# Fitting a helical minibinder to a cysteine-rich surface

The site on this CR-type domain-containing protein from Bacteroidota posed a mixed chemical problem. Its loops exposed hydrophobic side chains among charged residues and bare backbone, so a binder had to cover greasy patches without stranding polar groups.

Target sequence: MNVKINCAFCNGTGIDPFGLLSSISKCQVCKGSKLVDIKEPFISCVYCSGSGENKLGARVPCIVCGGKGNNNVHNKIDCNQCKGTGNGSDYLPCTLCGGIGLK

Starting minibinder, 63 residues: SPIELYLELSEMLNNGERDTEKIIRKLEEIIEAFEKEGPKNEDEKIIYEEMKLLYKRYEKELQ

Backbone model:
Amino acid sequence: MNVKINCAFCNGTGIDPFGLLSSISKCQVCKGSKLVDIKEPFISCVYCSGSGENKLGARVPCIVCGGKGNNNVHNKIDCNQCKGTGNGSDYLPCTLCGGIGLK
Amino acid sequence: SPIELYLELSEMLNNGERDTEKIIRKLEEIIEAFEKEGPKNEDEKIIYEEMKLLYKRYEKELQ
């Protein structure tokens, strides 16, 4: 059920896009492999808009997708609390869907 | 480390975890780690605040 997709956080380079940990930093998400595992079915992460980056401006992965840029989804029903956006109050992830935007 | 725990929470959410108590316990672990070690840079300060706010939102749902 798992497939490999391009790591959104480092955009497939395998290198930490911010260089925060060291001069030879591997991407903290894919650990240098350039790919991440995700379960099907999946959709682009609505919370970070597929970027895999932290929405509050920190140079770390998005809390919702973990830097994958996509989320595993089990249902195709829009979350009625966030209206499919994944956003709760104060630009934090919706607590009902966990930020995924679907129930 | 606090960032490793943060990534563990992300994996839980990405995999569809919705049990509020489990999410709260992970948030508590993250917050405790930040409070013990101190956020080490501006990015960790942002994450620390993000985790505290999110904890408050999830805790409210248990009430």

All structures and binding effects were predicted from modelled interfaces, and none was measured. Each variant was made from, and compared with, the best design so far. Mutations always refer to the binder.

## Helix faces along the target's central loop

L9F/L13F/L54I/R57P changed helices 1 and 3. Binder Leu9 had rested on target Ile63, which Leu13 only grazed, while binder Leu54 met target Pro93 and Arg57 paired with target Asp90. Predicted binding suffered greatly, and no reliable pose emerged. Proline probably disrupted helix 3, although the bulky phenylalanines may also have contributed.

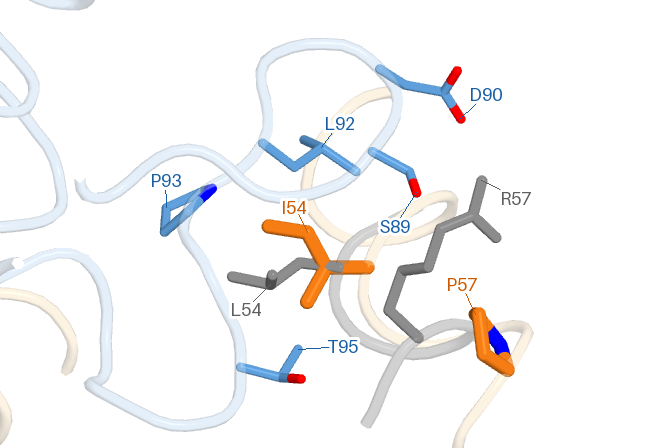
L54I/R57P overlaid on the earlier pose near target Asp90 and Pro93, with old side chains gray, new ones orange and target residues blue. Dashes in these pictures mark polar contacts in a single prediction; only those that persist from model to model count as bonds in the text.

Y6E/R18V/I46L/I47T replaced a tyrosine that lay against target Val60 and Ile63 and hydrogen-bonded to Asn54 and the loop backbone. Binder Arg18 had held target Cys97, and the isoleucines had covered target Leu56, Ala58 and Val60. Computed binding deteriorated. Binder Glu6, Val18 and Thr47 hardly reached the target, while Leu46 kept target Ala58. Losing the tyrosine's combined packing and hydrogen bonding was a plausible cause.

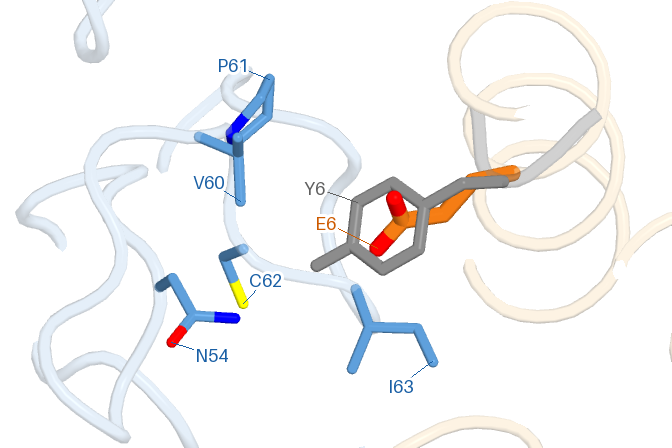
Y6E beside target Asn54, Val60, Pro61 and Ile63.

S10R/Y58R replaced a serine hydrogen-bonded to the backbone of target Ile63 and a tyrosine resting on target Thr95. With both applied, predicted binding was sharply reduced. The binder could not be placed confidently. Arginine may have been too large for a position so near the target's backbone, though neither mutation was tested alone.

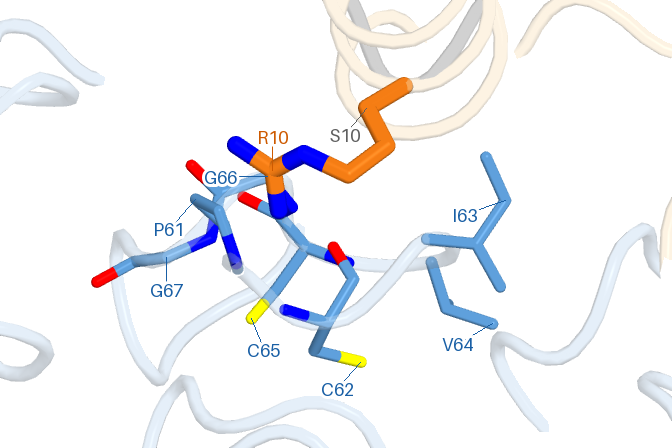
S10R overlaid on the earlier pose along target Pro61 to Gly67.

I3V/D43L altered binder Ile3, which brushed target Gln28, and Asp43, which engaged both the charge and the backbone of target Arg59. The pair was predicted to lose on binding. The new leucine met target Leu20 and Val60, and binder Glu42 took over the salt bridge, but Tyr6 lost its bond to target Asn54. Hydrophobic contact apparently could not replace the aspartate's polar fit.

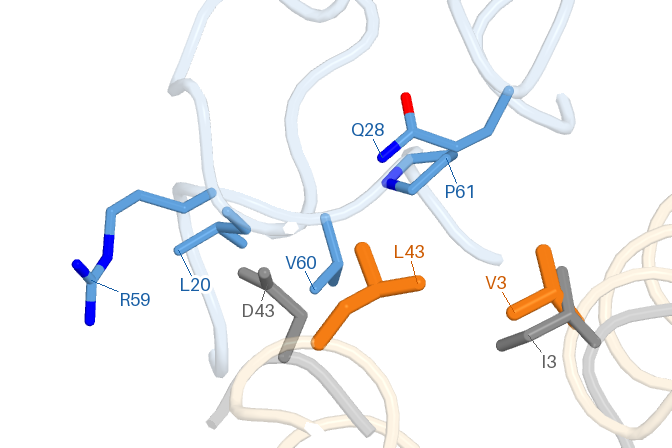
D43L/I3V near target Leu20, Gln28, Arg59 and Val60, with the old binder overlaid on the new pose.

## The polar rim

N14V/L54M changed binder Asn14, which touched target Cys65 and hydrogen-bonded to Asn70 and Asn71, and the leucine on target Pro93. Predicted affinity turned out about the same. Valine kept the Cys65 contact, and methionine reached target Ile63 and Leu92. New packing may have offset the missing hydrogen bonds.

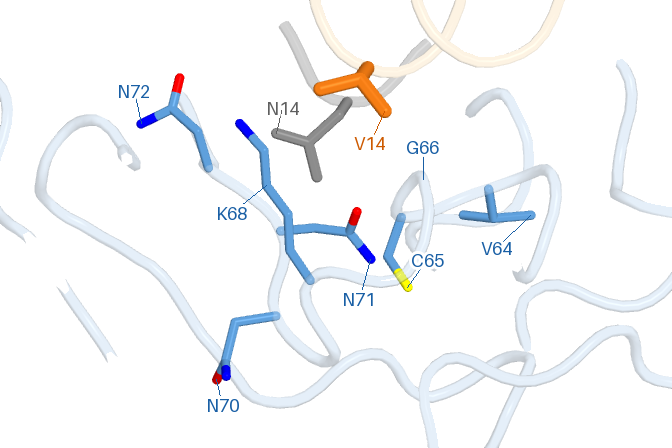
N14V beside target Cys65, Asn70 and Asn71.

N15S/R57E shortened an asparagine that skimmed target Lys39, Asn72 and His74, and reversed the charge facing target Asp90. It was predicted to leave binding essentially unchanged. Serine made no lasting contact, and glutamate only grazed the surface. The lost salt bridge was probably worth little, as is common for ion pairs exposed to water.

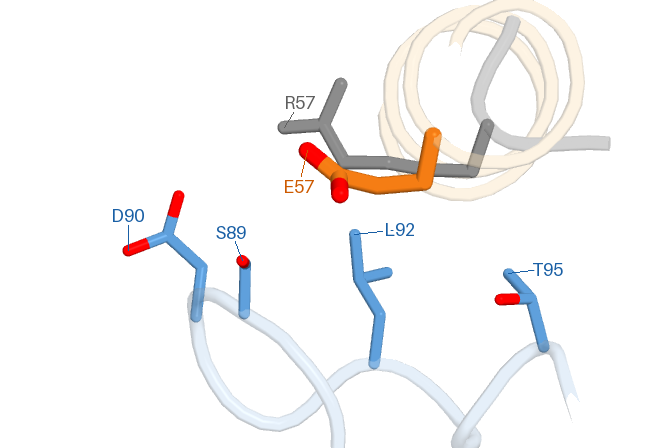
R57E near target Ser89, Asp90, Leu92 and Thr95.

E11I/N14V replaced the glutamate paired with target Lys68 and the asparagine bonded to target Asn70 and Asn71. Modelled binding was largely unaffected. Isoleucine found no steady partner, while valine again lay against target Cys65. These polar contacts seemed dispensable, and the starting design remained the best so far.

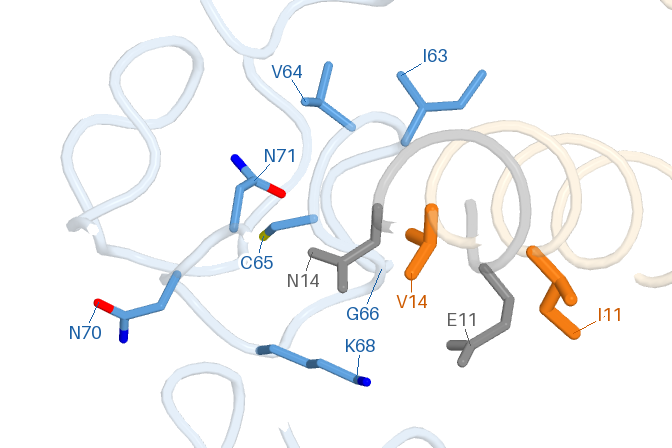
N14V/E11I near target Cys65, Lys68, Asn70 and Asn71.

## Around target Val60 and Arg59

I47G/Y58Q removed the side chain covering target Ala58 and Val60 and the ring on target Thr95. In the predictions, it lost heavily on binding. No dependable pose was found. Glycine offers no side-chain packing and tends to loosen helices, but the missing ring could also have mattered.

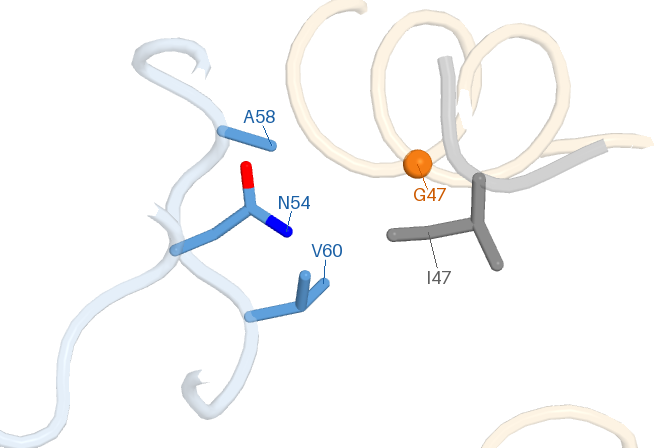
I47G beside target Asn54, Ala58 and Val60.

L7M/I47V changed the leucine on target Pro61 and trimmed the isoleucine on target Ala58 and Val60. Predicted affinity came out higher, and both mutations were carried forward. Methionine spanned target Pro61 and Gly66, while valine retained Val60. The flexible methionine may have followed the loop more closely, though its share of the gain was not isolated.

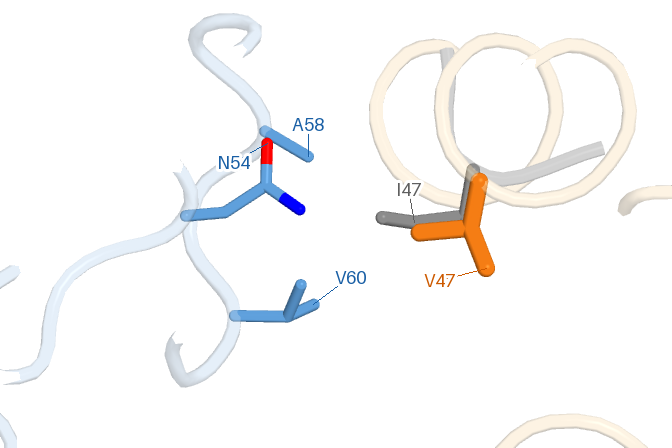
I47V beside target Asn54, Ala58 and Val60.

L13Q/N14I/V47Y/E61Y altered the binder's lightly engaged Leu13, the hydrogen-bonding Asn14, the valine on target Val60 and the glutamate bonded to target Thr95. Against the new best design, it was predicted to be a far poorer binder. No trustworthy pose was available to explain why. Tyrosine may have crowded target Val60, or glutamine may have weakened the binder's own hydrophobic packing.

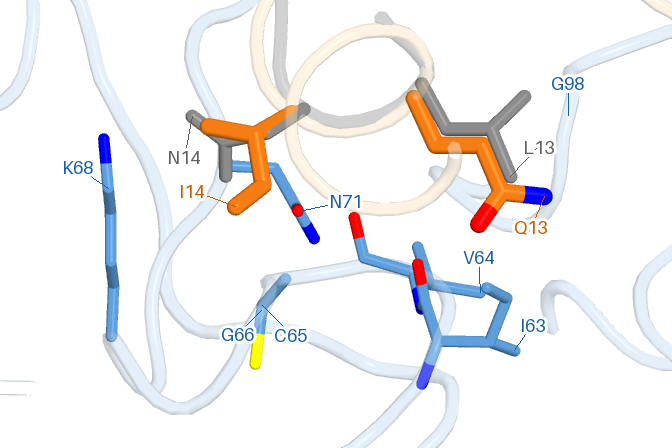
N14I/L13Q overlaid on the earlier pose near target Val64, Cys65, Asn71 and Gly98.

D43Y/E61Q neutralized the acids facing target Arg59 and Thr95. Computed binding suffered. Glutamine preserved the Thr95 contacts, whereas tyrosine touched and hydrogen-bonded to Arg59 but could not supply a salt bridge. Together with the earlier leucine, this suggested that binder position 43 suited a compact acid.

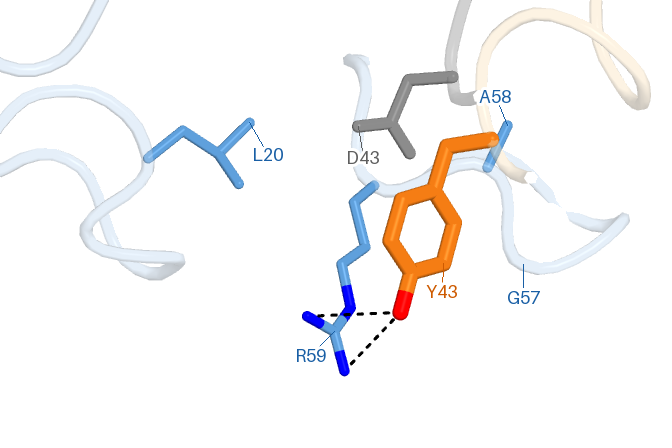
D43Y beside target Ala58 and Arg59.

## The target's cysteine loops and their flanks

R18E/L54P changed an arginine bonded to the backbone of target Cys97 and Leu102, and a leucine then only brushing target Leu92 and Pro93. Predicted binding deteriorated severely. Both replacements made only glancing contact, and binder Asn14 lost its hold on target Val64 and Cys65. Glutamate cannot donate hydrogen bonds to backbone carbonyls, and proline probably distorted helix 3.

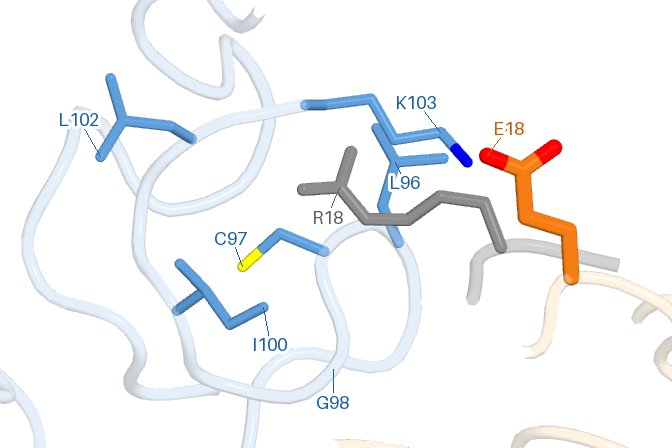
R18E near target Cys97, Leu102 and Lys103.

I3M/N14S replaced an isoleucine with no steady partner and the asparagine against target Cys65, Asn70 and Asn71. With these applied, modelled binding was enhanced, and both were kept. Methionine reached target Val60, while serine maintained hydrogen bonds to target Asn71 and, backbone to backbone, to Val64 and Asn72. The pair plausibly added packing at little polar cost.

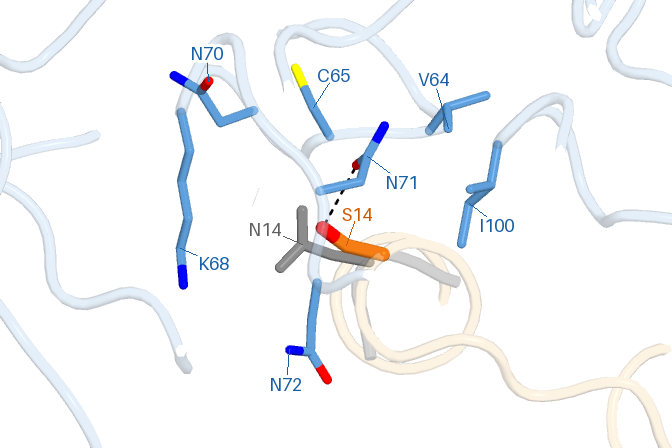
N14S among target Val64, Cys65, Asn71 and Asn72.

D43E/R57E lengthened the acid on target Arg59 and reversed the charge paired with target Asp90. Against the best design so far, it was expected to lose on binding. Binder Glu43 kept the Arg59 interactions, but Ile46 left target Leu56 and the Asp90 bridge disappeared. Since R57E had been tolerated earlier, the longer acid may have nudged helix 3, though the contacts did not settle this.

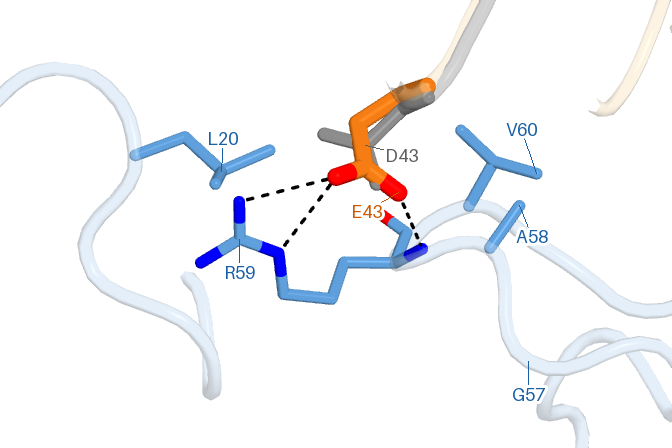
D43E beside target Ala58, Arg59 and Val60.

Y6M/S14I/R18D/M51V changed the tyrosine on the central loop, the serine bonded to target Asn71, the arginine on target Cys97, Leu102 and Lys103, and the methionine on target Ile63. Predicted affinity turned out far lower. Binder Ile14 found new packing, but Met6 kept only target Ile63, Asp18 scarcely touched, and Val51 made no steady contact. The lost hydrogen bonds and thinner cover over the loop probably outweighed the gain.

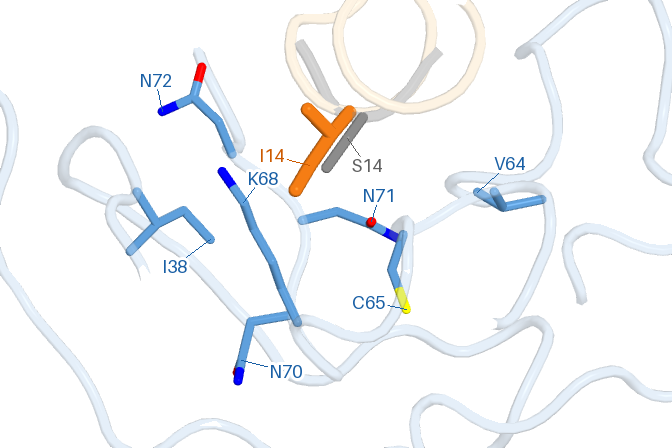
S14I among target Ile38, Lys68, Asn70 and Asn71.

## Helix 3 and the patch around target Leu92

L53K/L54I/R57N/E61R changed residues touching target Leu92, Pro93, Asp90 and Thr95, respectively. It was predicted to make a better binder, and all four mutations were carried forward. Lysine still lay on target Leu92, and isoleucine bridged Ile63, Leu92 and Pro93. Arginine hydrogen-bonded to target Gln81 while covering Thr95 and Leu96. This broader coverage seemingly more than repaid the lost Asp90 salt bridge.

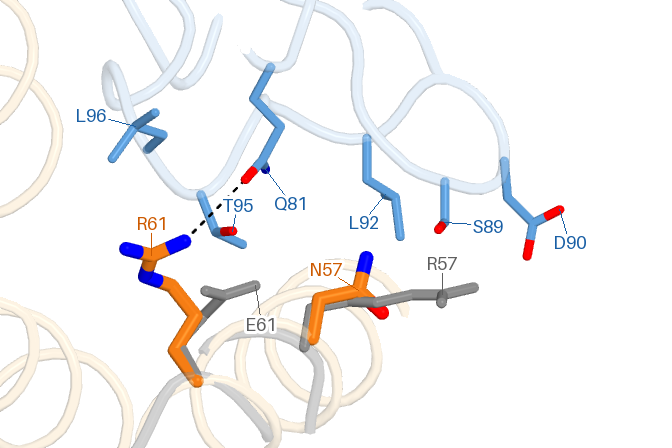
E61R/R57N near target Gln81, Asp90, Thr95 and Leu96.

S10L/Y58Q replaced the serine bonded to the backbone of target Ile63 and the ring on target Thr95. Predicted binding suffered greatly, with no convincing pose. Leucine, like arginine before it, may have been too bulky at binder position 10. However, every change there came with a loss of binder Tyr58, so their effects could not be separated.

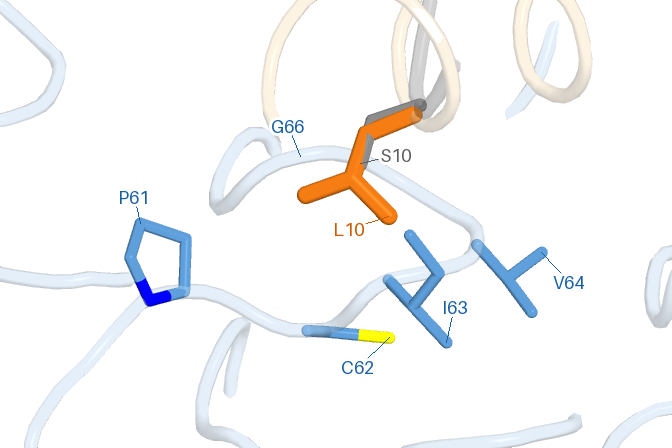
S10L overlaid on the earlier pose near target Pro61, Ile63 and Gly66.

V47F/E50D enlarged the residue on target Val60 and shortened the glutamate that bonded to target Asn54 and touched Leu56. Computed binding deteriorated steeply. The binder shifted, with phenylalanine still on Val60 but aspartate meeting target Gly57, and binder Ser14 lost contact with target Val64 and Cys65. Excess bulk, insufficient reach or both probably displaced the helices.

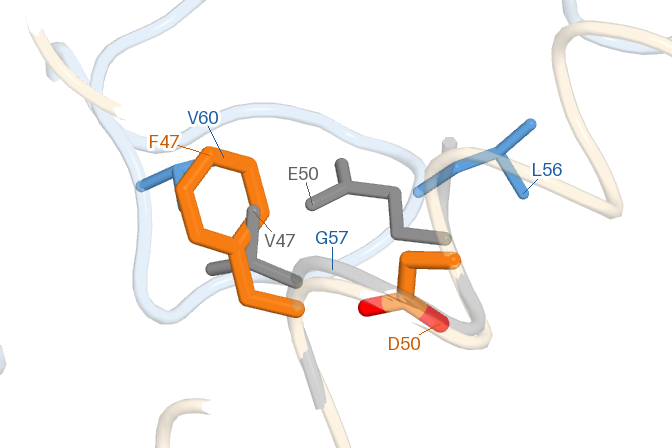
E50D/V47F near target Leu56, Gly57 and Val60, with the old binder overlaid on the new pose.

R18Q/E50Q/I54L/R61K changed the residues engaging, in order, the backbone of target Cys97 and Leu102, target Asn54, the Ile63 and Pro93 patch, and Gln81. With these applied, predicted binding was roughly maintained, and the variant was not adopted. Both glutamines preserved their predecessors' hydrogen bonds, suggesting that reach and bonding mattered more than charge there. Leucine gave up target Ile63, and lysine bonded to the backbone of target Thr95.

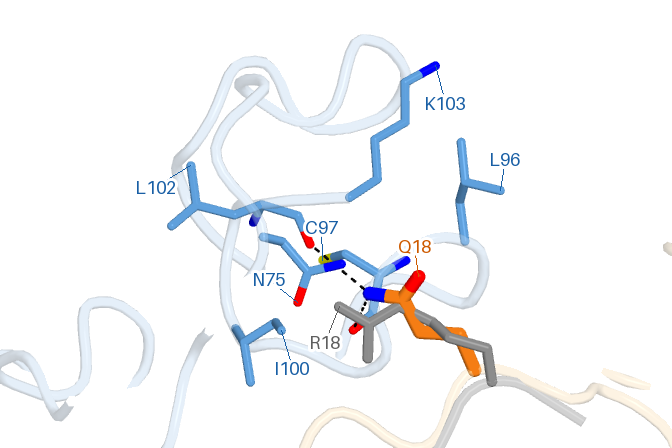
R18Q near target Cys97, Ile100 and Leu102.

## The whole interface

The best design overall carried I3M/L7M/N14S/I47V/L53K/L54I/R57N/E61R. It was predicted to bind far better than the start, with a confidently modelled interface.

Final sequence: SPMELYMELSEMLSNGERDTEKIIRKLEEIIEAFEKEGPKNEDEKIVYEEMKKIYKNYEKRLQ

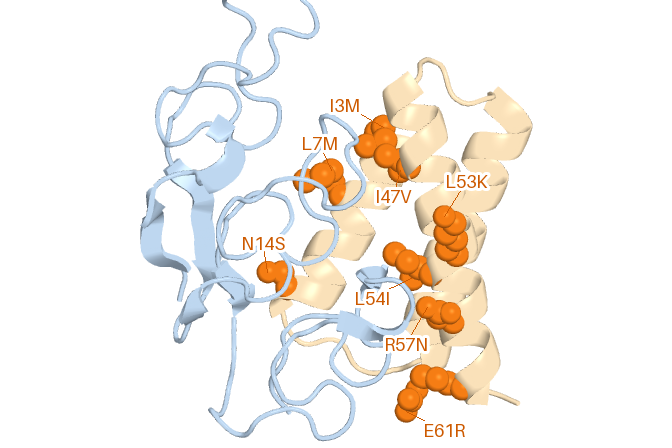
The final complex, with the target pale blue, the binder pale orange and side chains changed from the start as orange spheres.

The predictions favored hydrophobic cover over target Val60, Pro61 and Ile63, combined with hydrogen bonds to exposed backbone. On the binder's helix 1, that meant tyrosine at 6, methionines at 3 and 7, and a small hydrogen-bonding residue at 10. Loop position 18 suited a long donor such as arginine or glutamine. On helix 3, they favored aspartate at 43, a modest branched side chain at 47, glutamate or glutamine at 50, hydrophobic residues at 51 and 54, tyrosine at 58 and a long polar residue at 61.

Binder positions 11, 14, 15 and 57 were more forgiving. The predictions disfavored variants with proline or glycine in helix 3, bulk at 10, aromatics at 47, acids at 18 or any tested replacement at 6, 43 or 58. Because mutations always came in groups, each single-position preference remains an inference.